# Nanobody variants against Nonlabens thioredoxin

The target is thioredoxin from Nonlabens.

Target sequence: MSKFGELINTEKPVLLSFFTEWNEESQSMQDILKNVAATLGDQAKVIKINVDKNVELSNALRIKTLPTFILYKSGEMMWRQSGIQDGNALVTLLQQYS

Starting nanobody (VHH), numbered sequentially along the chain: QVQLVESGGGLVQAGGSLRLSCAASGFTHPINTVRWYRQAPGKEREWVAAITIGGGSTYYADSVKGRFTISRDNAKNTVYLQMNSLKPEDTAVYYCNVNVQISPFEDEDYWGQGTQVTVSA

In silico complex, binder last:
């Protein structure tokens, strides 16, 4: 958890996106998340977490549906939502916490 | 009481079209997304399409792209799945799924009972 704690313990917002390589619904978000990251640049971090490679973390966060998105700022969870998201909505959300 | 009612299923010949409806009522929390899944006998349930309620963005599984269109009628709280160029392999029970935001940190999924789509050769 110290590695995860370092990841989310920043002043800029961090958006985590939980996925698997075999879940087509979560895979549909890949290009959109690239665009969100590009639009925000240094204002936010967008990080994809492969659930199959991060089982303990995913269980601790109770990831049940894919995709799942969690926004952290300064180590605190600020927002969480399961399912597919609008790219523009994610940009707006991350800008609110920038 | 929360209700999800799918309709529009039936028997159709290959190459034909059907339009499924998912009518949602009784929800007291904002709806985030509406999704369609399908399950054929002996197979796992698979995702078909999704629409976000806020932004109206649409997403499709590769197997249905170009043939199926998901859309919504905001006035009726209804989401549609227009299915064109139907193939026998589209035969399945189609389920509507609605995701709602309970709080900033919690969402829930609701499922309909399903509607049968049968595509004959």
């Amino acid at each position: 958890m110290s590695k995860f704690g370092e990841l989310i313990n920043t002043e800029k917002p961090v958006l985590l996106s939980f996925f698997t390589e075999w879940n087509e619904e979560s895979q549909s978000m890949q290009d959109i998340l690239k665009n969100v990251a590009a639009t925000l640049g240094d204002q936010a971090k967008v990080i994809k977490i492969n659930v199959d490679k991060n089982v303990e973390l995913s269980n601790a966060l109770r990831i049940k549906t894919l995709p799942t998105f969690i926004l952290y700022k300064s180590g605190e969870m600020m927002w969480r939502q399961s399912g597919i998201q609008d790219g523009n909505a994610l940009v707006t959300l991350l800008q609110q916490y920038s | 009481q929360v209700q999800l009612v799918e309709s529009g299923g039936g028997l159709v010949q290959a190459g034909g079209s059907l339009r499924l409806s998912c009518a949602a009522s009784g929800f007291t929390h904002p709806i985030n997304t509406v999704r369609w899944y399908r399950q054929a006998p002996g197979k796992e349930r698979e995702w078909v399409a999704a629409i976000t309620i806020g932004g109206g963005s649409t997403y499709y599984a590769d197997s249905v792209k170009g043939r199926f269109t998901i859309s919504r009628d905001n006035a009726k709280n209804t989401v549609y799945l227009q299915m064109n160029s139907l193939k026998p392999e589209d035969t399945a029970v189609y389920y509507c799924n609605v995701n709602v935001q309970i709080s900033p940190f919690e969402d829930e999924d609701y499922w309909g009972q399903g509607t049968q789509v049968t595509v004959s050769a």

All structures and binding outcomes described here are computed predictions, and none is an experimental measurement.

## 1. Gly55 to Asn

Mutating the binder's Gly55 to Asn in CDR2 makes predicted binding far weaker. The glycine backbone hydrogen-bonds to target Asp86, whereas the variant cannot be placed reliably on the target. The loop may need glycine's small size or backbone freedom here. The starting design remains the running best.

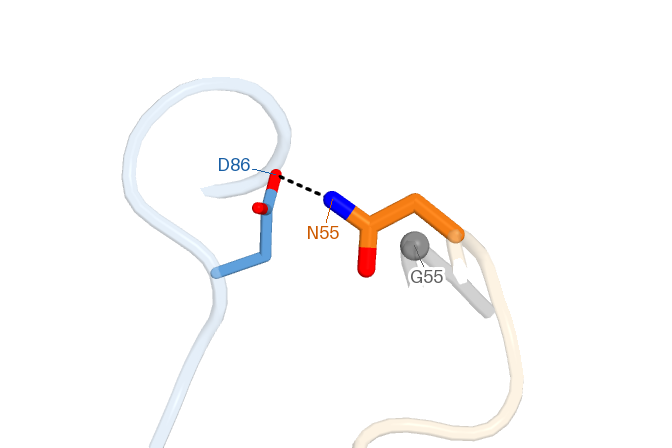
Gly55 to Asn beside target Asp86, with the old side chain in gray, the new one in orange and target residues in blue. Each close-up shows one of several predicted models, with close polar atoms joined by dashes; the text goes by what most predictions agree on, which may be fewer bonds.

## 2. Asp109 to Ser

With Asp109 to Ser in CDR3, predicted binding is far stronger. The aspartate only grazes target Thr65, and the serine has no persistent partner, but the backbones of binder Ser103 and Glu106 gain hydrogen bonds to target Gln81. The benefit may therefore be indirect, through a better-seated CDR3. This variant becomes the running best.

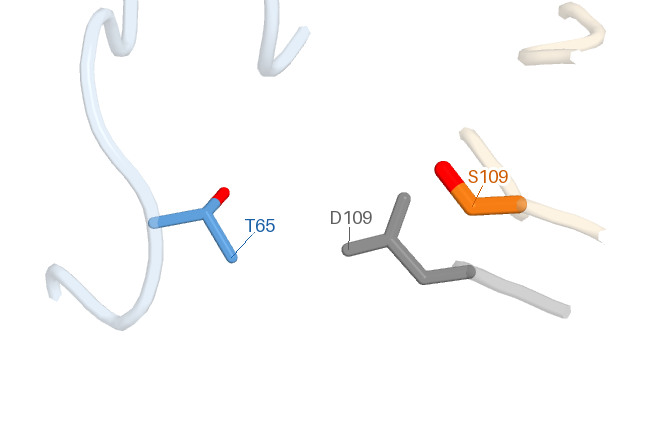
Asp109 to Ser, shown with target Thr65.

## 3. Phe105 to Tyr

Phe105 to Tyr in CDR3 leaves predicted binding about the same. Phenylalanine lies against target strand residues Met77, Met78 and Trp79, while tyrosine keeps only the methionines. Either aromatic ring appears adequate for this largely nonpolar patch, and the running best retains Phe105.

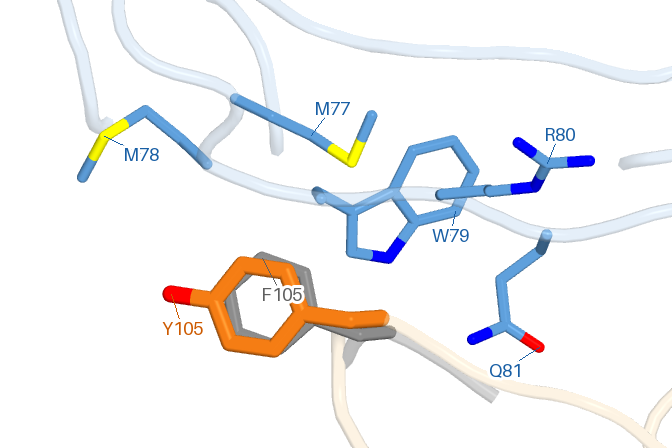
Phe105 to Tyr beside the target segment from Met77 to Gln81.

## 4. Pro104 to Gly and Phe105 to Tyr

Combining Pro104 to Gly with Phe105 to Tyr in CDR3 weakens predicted binding. Glycine preserves the backbone hydrogen bond with target Arg80, but those from binder positions 103, 104 and 106 to target Gln81 disappear. Tyrosine again loses target Trp79. Since tyrosine alone is tolerated, the likely cost is the loss of proline's rigidity, alone or in this combination. Neither mutation is kept.

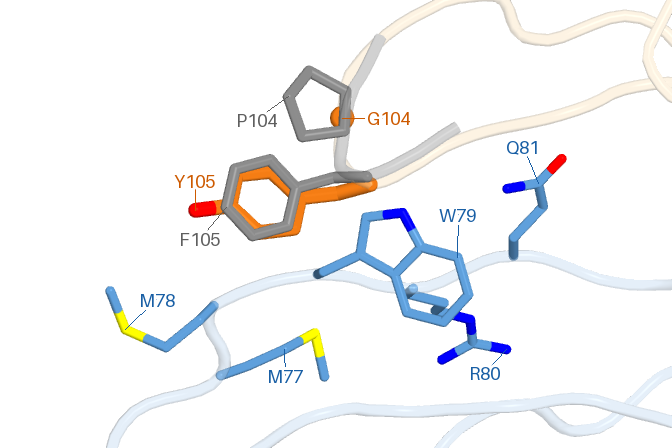
Pro104 to Gly and Phe105 to Tyr, with target residues Met77 to Gln81.

## 5. Gly54 to Ser and Gly55 to Asp

The CDR2 mutations Gly54 to Ser and Gly55 to Asp together give far weaker predicted binding. Binder Ser54 gains a hydrogen bond to target Asp86, but binder Asp55 presses a like charge against that residue, and binder Ser57 loses its bond to it. Repulsion and the loss of glycine flexibility are both plausible causes, though the mutations' effects cannot be separated. Both glycines stay.

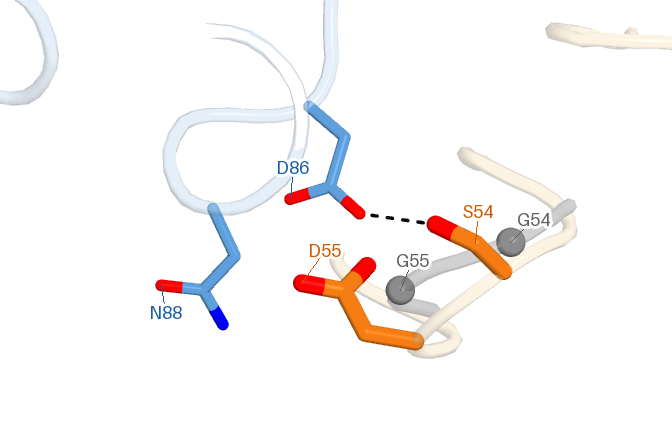
Gly54 to Ser and Gly55 to Asp near target Asp86 and Asn88.

## 6. Ser57 to Asp

Predicted binding is essentially unchanged by Ser57 to Asp in CDR2. Serine hydrogen-bonds to target Asp86, whereas aspartate brings a negative charge near it and bonds to the backbone of target Gly87. The new bond may offset the repulsion. The mutation is not carried forward.

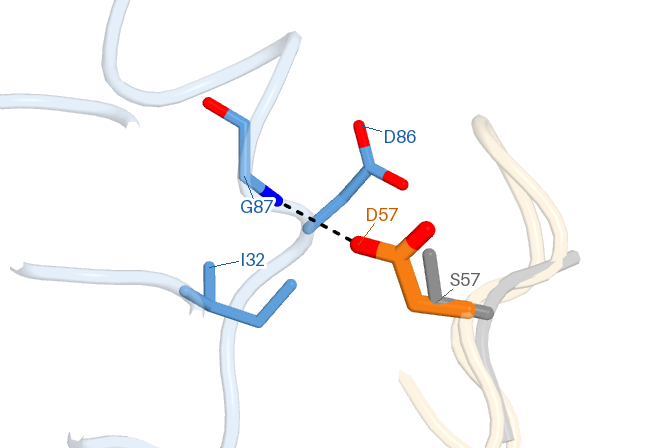
Ser57 to Asp with target Ile32, Asp86 and Gly87.

## 7. Gln101 to Leu

Changing Gln101 to Leu in CDR3 results in weaker predicted binding. Glutamine rests against target Gln81, while leucine contacts target Arg80 instead. Backbone hydrogen bonds from binder Ser103 to target Gln81 and from binder Pro104 to target Arg80 are lost. This poorer pairing with the strand probably outweighs gains elsewhere, including a bond from binder Asn99 to target Thr65. The binder keeps Gln101.

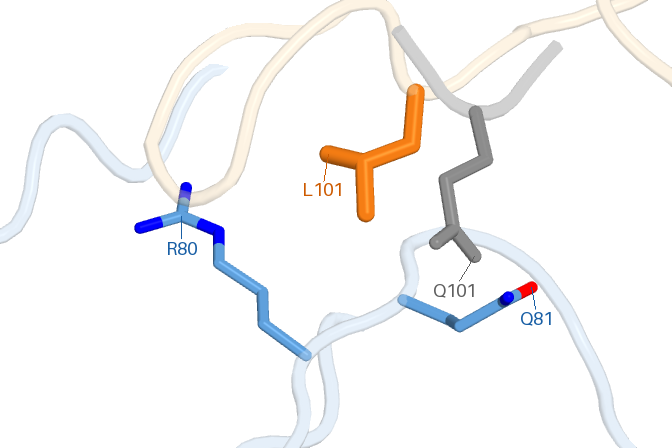
Gln101 to Leu near target Arg80 and Gln81, with the old binder superimposed on the new pose.

## 8. Arg35 to Lys

Arg35 to Lys in CDR1 makes no appreciable difference to predicted binding. Both side chains form a salt bridge with Glu25 on a target helix, suggesting that the positive charge matters more than the shape of the group carrying it. Arg35 stays in the running best.

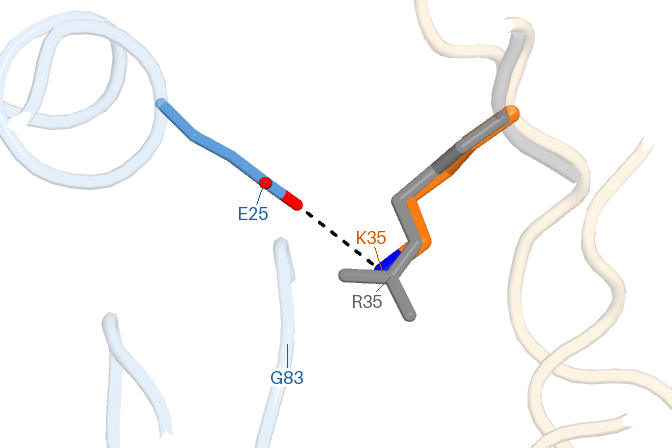
Arg35 to Lys with target Glu25 and Gly83.

## 9. Ser103 to Thr

After Ser103 to Thr in CDR3, predicted binding is much as before. Both residues hydrogen-bond to target Gln81 through their backbone, so an extra side-chain methyl presumably has little to affect. The serine is retained.

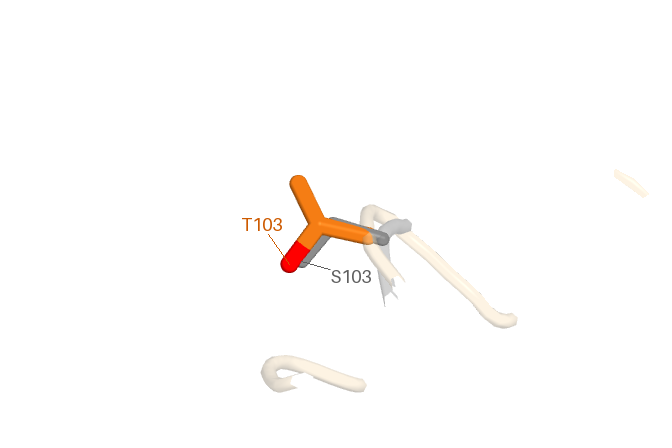
Ser103 to Thr, with no target residue near enough to be drawn.

## 10. Pro104 to Arg and Asp107 to Gly

A variant carrying Pro104 to Arg and Asp107 to Gly in CDR3 roughly matches the running best in predicted binding. Arginine keeps the backbone pairing with target Arg80 and trades a bond to target Gln81 for one to the backbone of target Met78. Glycine gives up the aspartate's hydrogen bonds to target Ser82, while binder Asn32 gains one to target Gln85. Gains and losses may cancel, and neither mutation is adopted.

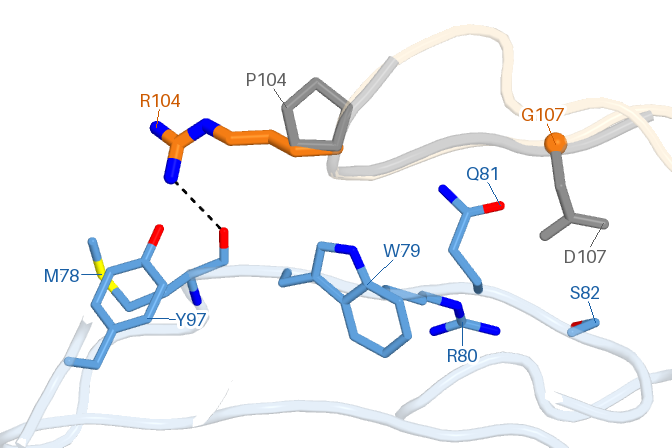
Pro104 to Arg and Asp107 to Gly, with target residues Met78 to Ser82 and Tyr97.

## 11. Tyr59 to Thr

Tyr59 to Thr in CDR2 strengthens predicted binding. Tyrosine contacts target Met29, Ile32 and Ile84 and bonds to the backbone of target Gln85, whereas threonine simply sits against target Ser28. Binder Thr33, Arg35 and Ala50 gain close contacts with target Gly83, Glu25 and Ile84, respectively. Meanwhile, binder Tyr37 loses its bond to target Glu25, and binder Trp47 leaves target Ser28 and Ile84. The smaller side chain may let the surfaces settle into a better overall fit. Thr59 joins Ser109 in the running best.

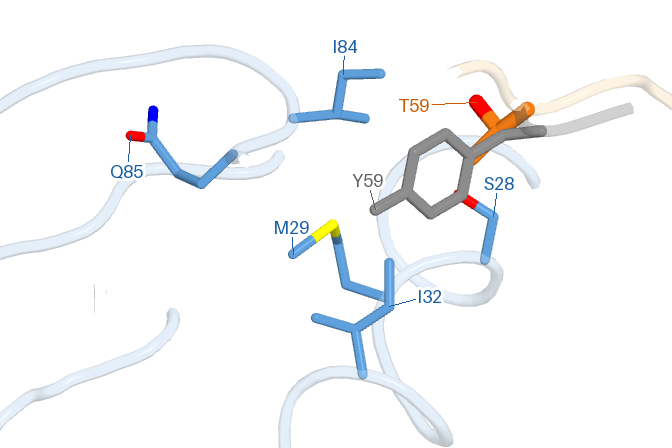
Tyr59 to Thr among target Ser28, Met29, Ile32, Ile84 and Gln85.

## 12. Thr59 to Ser

Trimming the binder's Thr59 to Ser has little effect on predicted binding. Threonine's close contact with target Ser28 gives way to a hydrogen bond with the same residue. Either small hydroxyl side chain seems to suit this helix, and threonine is kept.

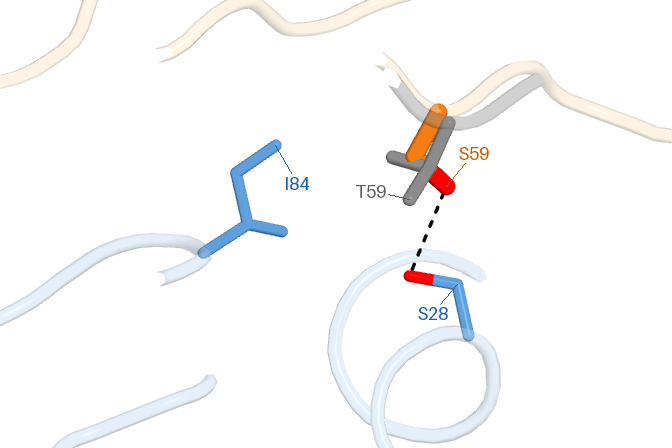
Thr59 to Ser with target Ser28 and Ile84.

## 13. Ser57 to Asp in the Thr59 background

When Ser57 to Asp is made in the binder carrying Thr59, predicted binding is weaker. Serine now bonds to target Asp86 through both backbone and side chain. Aspartate keeps the backbone bond and again reaches target Gly87, but replaces the hydroxyl's bond with a like-charge encounter. The same mutation is neutral alongside binder Tyr59, so the altered fit may make repulsion harder to absorb. The running best is unchanged.

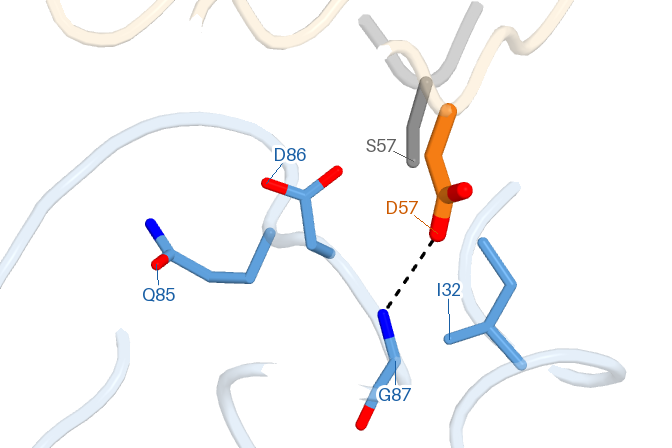
Ser57 to Asp with target Ile32, Gln85, Asp86 and Gly87.

## 14. Asn99 to Leu and Ser109 to Glu

Together, Asn99 to Leu and Ser109 to Glu in CDR3 yield stronger predicted binding. Leucine gives up asparagine's hydrogen bond to the backbone of target Ser82 but fits against both that residue and target Thr65, which the glutamate only brushes. Binder Tyr37 regains its bond to target Glu25, while binder Thr33 loosens from target Gly83 and Ile84. Leucine's broader contact is a plausible contributor, but neither mutation is tested alone. Both enter the running best.

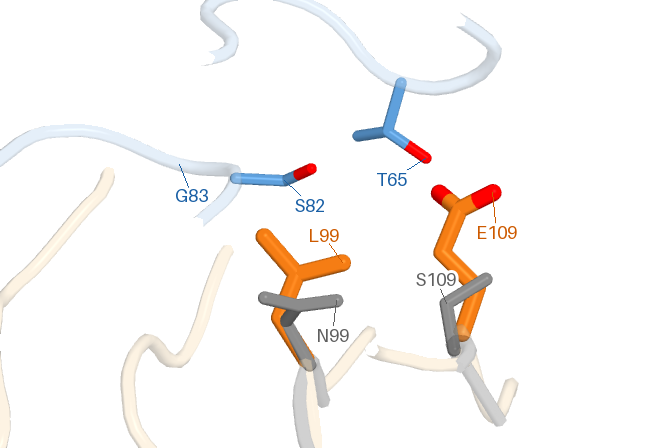
Asn99 to Leu and Ser109 to Glu with target Thr65, Ser82 and Gly83.

## 15. Ser57 to Gln

Predicted binding holds steady with Ser57 to Gln in CDR2. Glutamine loses serine's side-chain bond to target Asp86 but keeps the backbone one, and extends to target Ile32, Gln85 and Gly87 without adding charge. Losses elsewhere, including the bond from binder Tyr37 to target Glu25, may balance these gains. Serine remains in place.

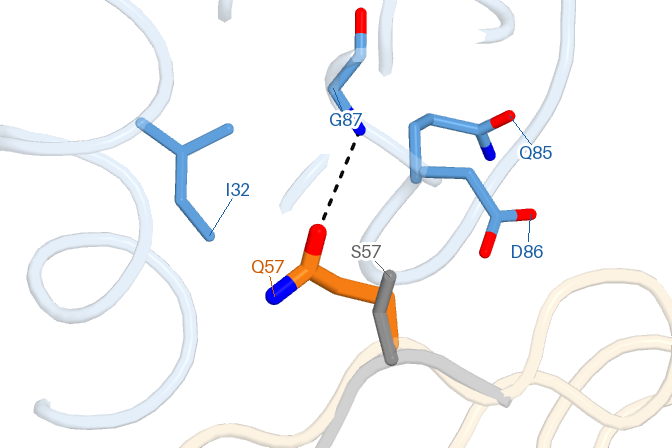
Ser57 to Gln beside target Ile32, Gln85, Asp86 and Gly87.

## 16. Thr52 to Lys

Thr52 to Lys in CDR2 gives similar predicted binding. Both residues lie along target Ile84, Gln85 and Asp86. Lysine exchanges threonine's hydrogen bond to target Asp86 for one to target Gln81 and forms no salt bridge, which may explain why its charge brings no advantage. The mutation is not kept.

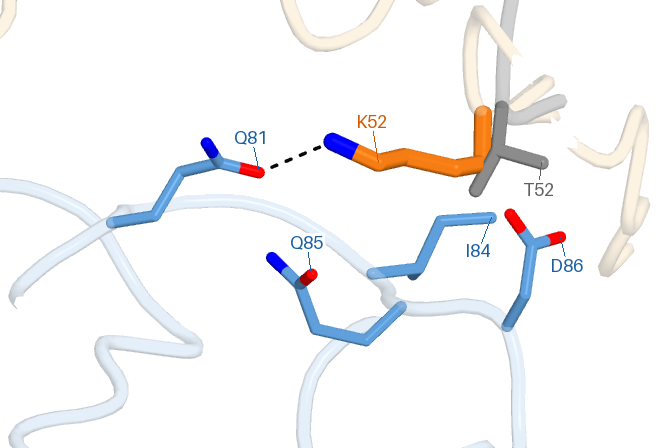
Thr52 to Lys with target Gln81, Ile84, Gln85 and Asp86.

## 17. Thr33 to Trp

With Thr33 to Trp in CDR1, predicted binding is far weaker. Threonine lightly contacts target Ser82, Gly83 and Ile84. Tryptophan bonds to target Glu25 and spreads across target Thr65, Pro67, Ser82 and Gly83. However, binder Tyr37 loses its bond to target Glu25, and binder Phe105 shifts from target Met78 and Trp79 to target Leu61 and Arg62. The bulky ring appears to make its contacts at the expense of the surrounding interface, and it is not adopted.

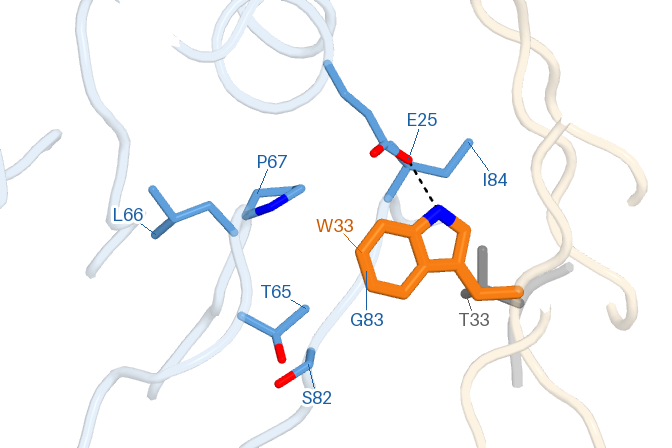
Thr33 to Trp among target Glu25, Thr65 to Pro67, and Ser82 to Ile84.

## Final design and target preferences

The overall best is variant 14, which differs from the start by Tyr59 to Thr, Asn99 to Leu and Asp109 to Glu. Its predicted binding is far stronger than that of the starting design, and its interface is modelled with confidence.

Final sequence: QVQLVESGGGLVQAGGSLRLSCAASGFTHPINTVRWYRQAPGKEREWVAAITIGGGSTTYADSVKGRFTISRDNAKNTVYLQMNSLKPEDTAVYYCNVLVQISPFEDEEYWGQGTQVTVSA

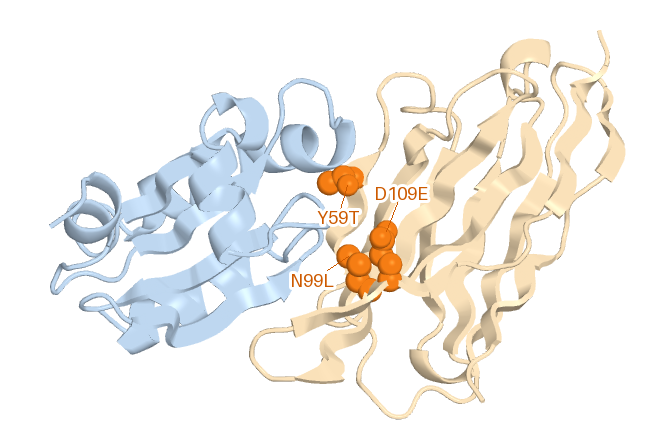
The whole final complex, with the target in pale blue, the binder in pale orange and side chains that differ from the start as orange spheres.

Along the target strand from Met77 to Ser82, the predictions favor a CDR3 that hydrogen-bonds to the backbone, with binder Gln101 retained and an aromatic ring at position 105. Binder Asp107 also bonds to this strand, although its loss is tolerated alongside Arg104. Binder Leu99 and Glu109 are favored as a pair near target Thr65, so the earlier gain from replacing binder Asp109 does not establish a rule against negative charge there.

On the helical side, the predictions favor a positive residue at binder position 35 facing target Glu25, accompanied by binder Tyr37, and a small hydroxyl residue at position 59 facing target Ser28. Around target Asp86, they favor binder Gly55, an uncharged polar residue at 57, and threonine or lysine at 52. They disfavor acidic side chains near target Asp86 and, in the binder, tryptophan at 33, leucine at 101, and glycine at 104 paired with tyrosine at 105.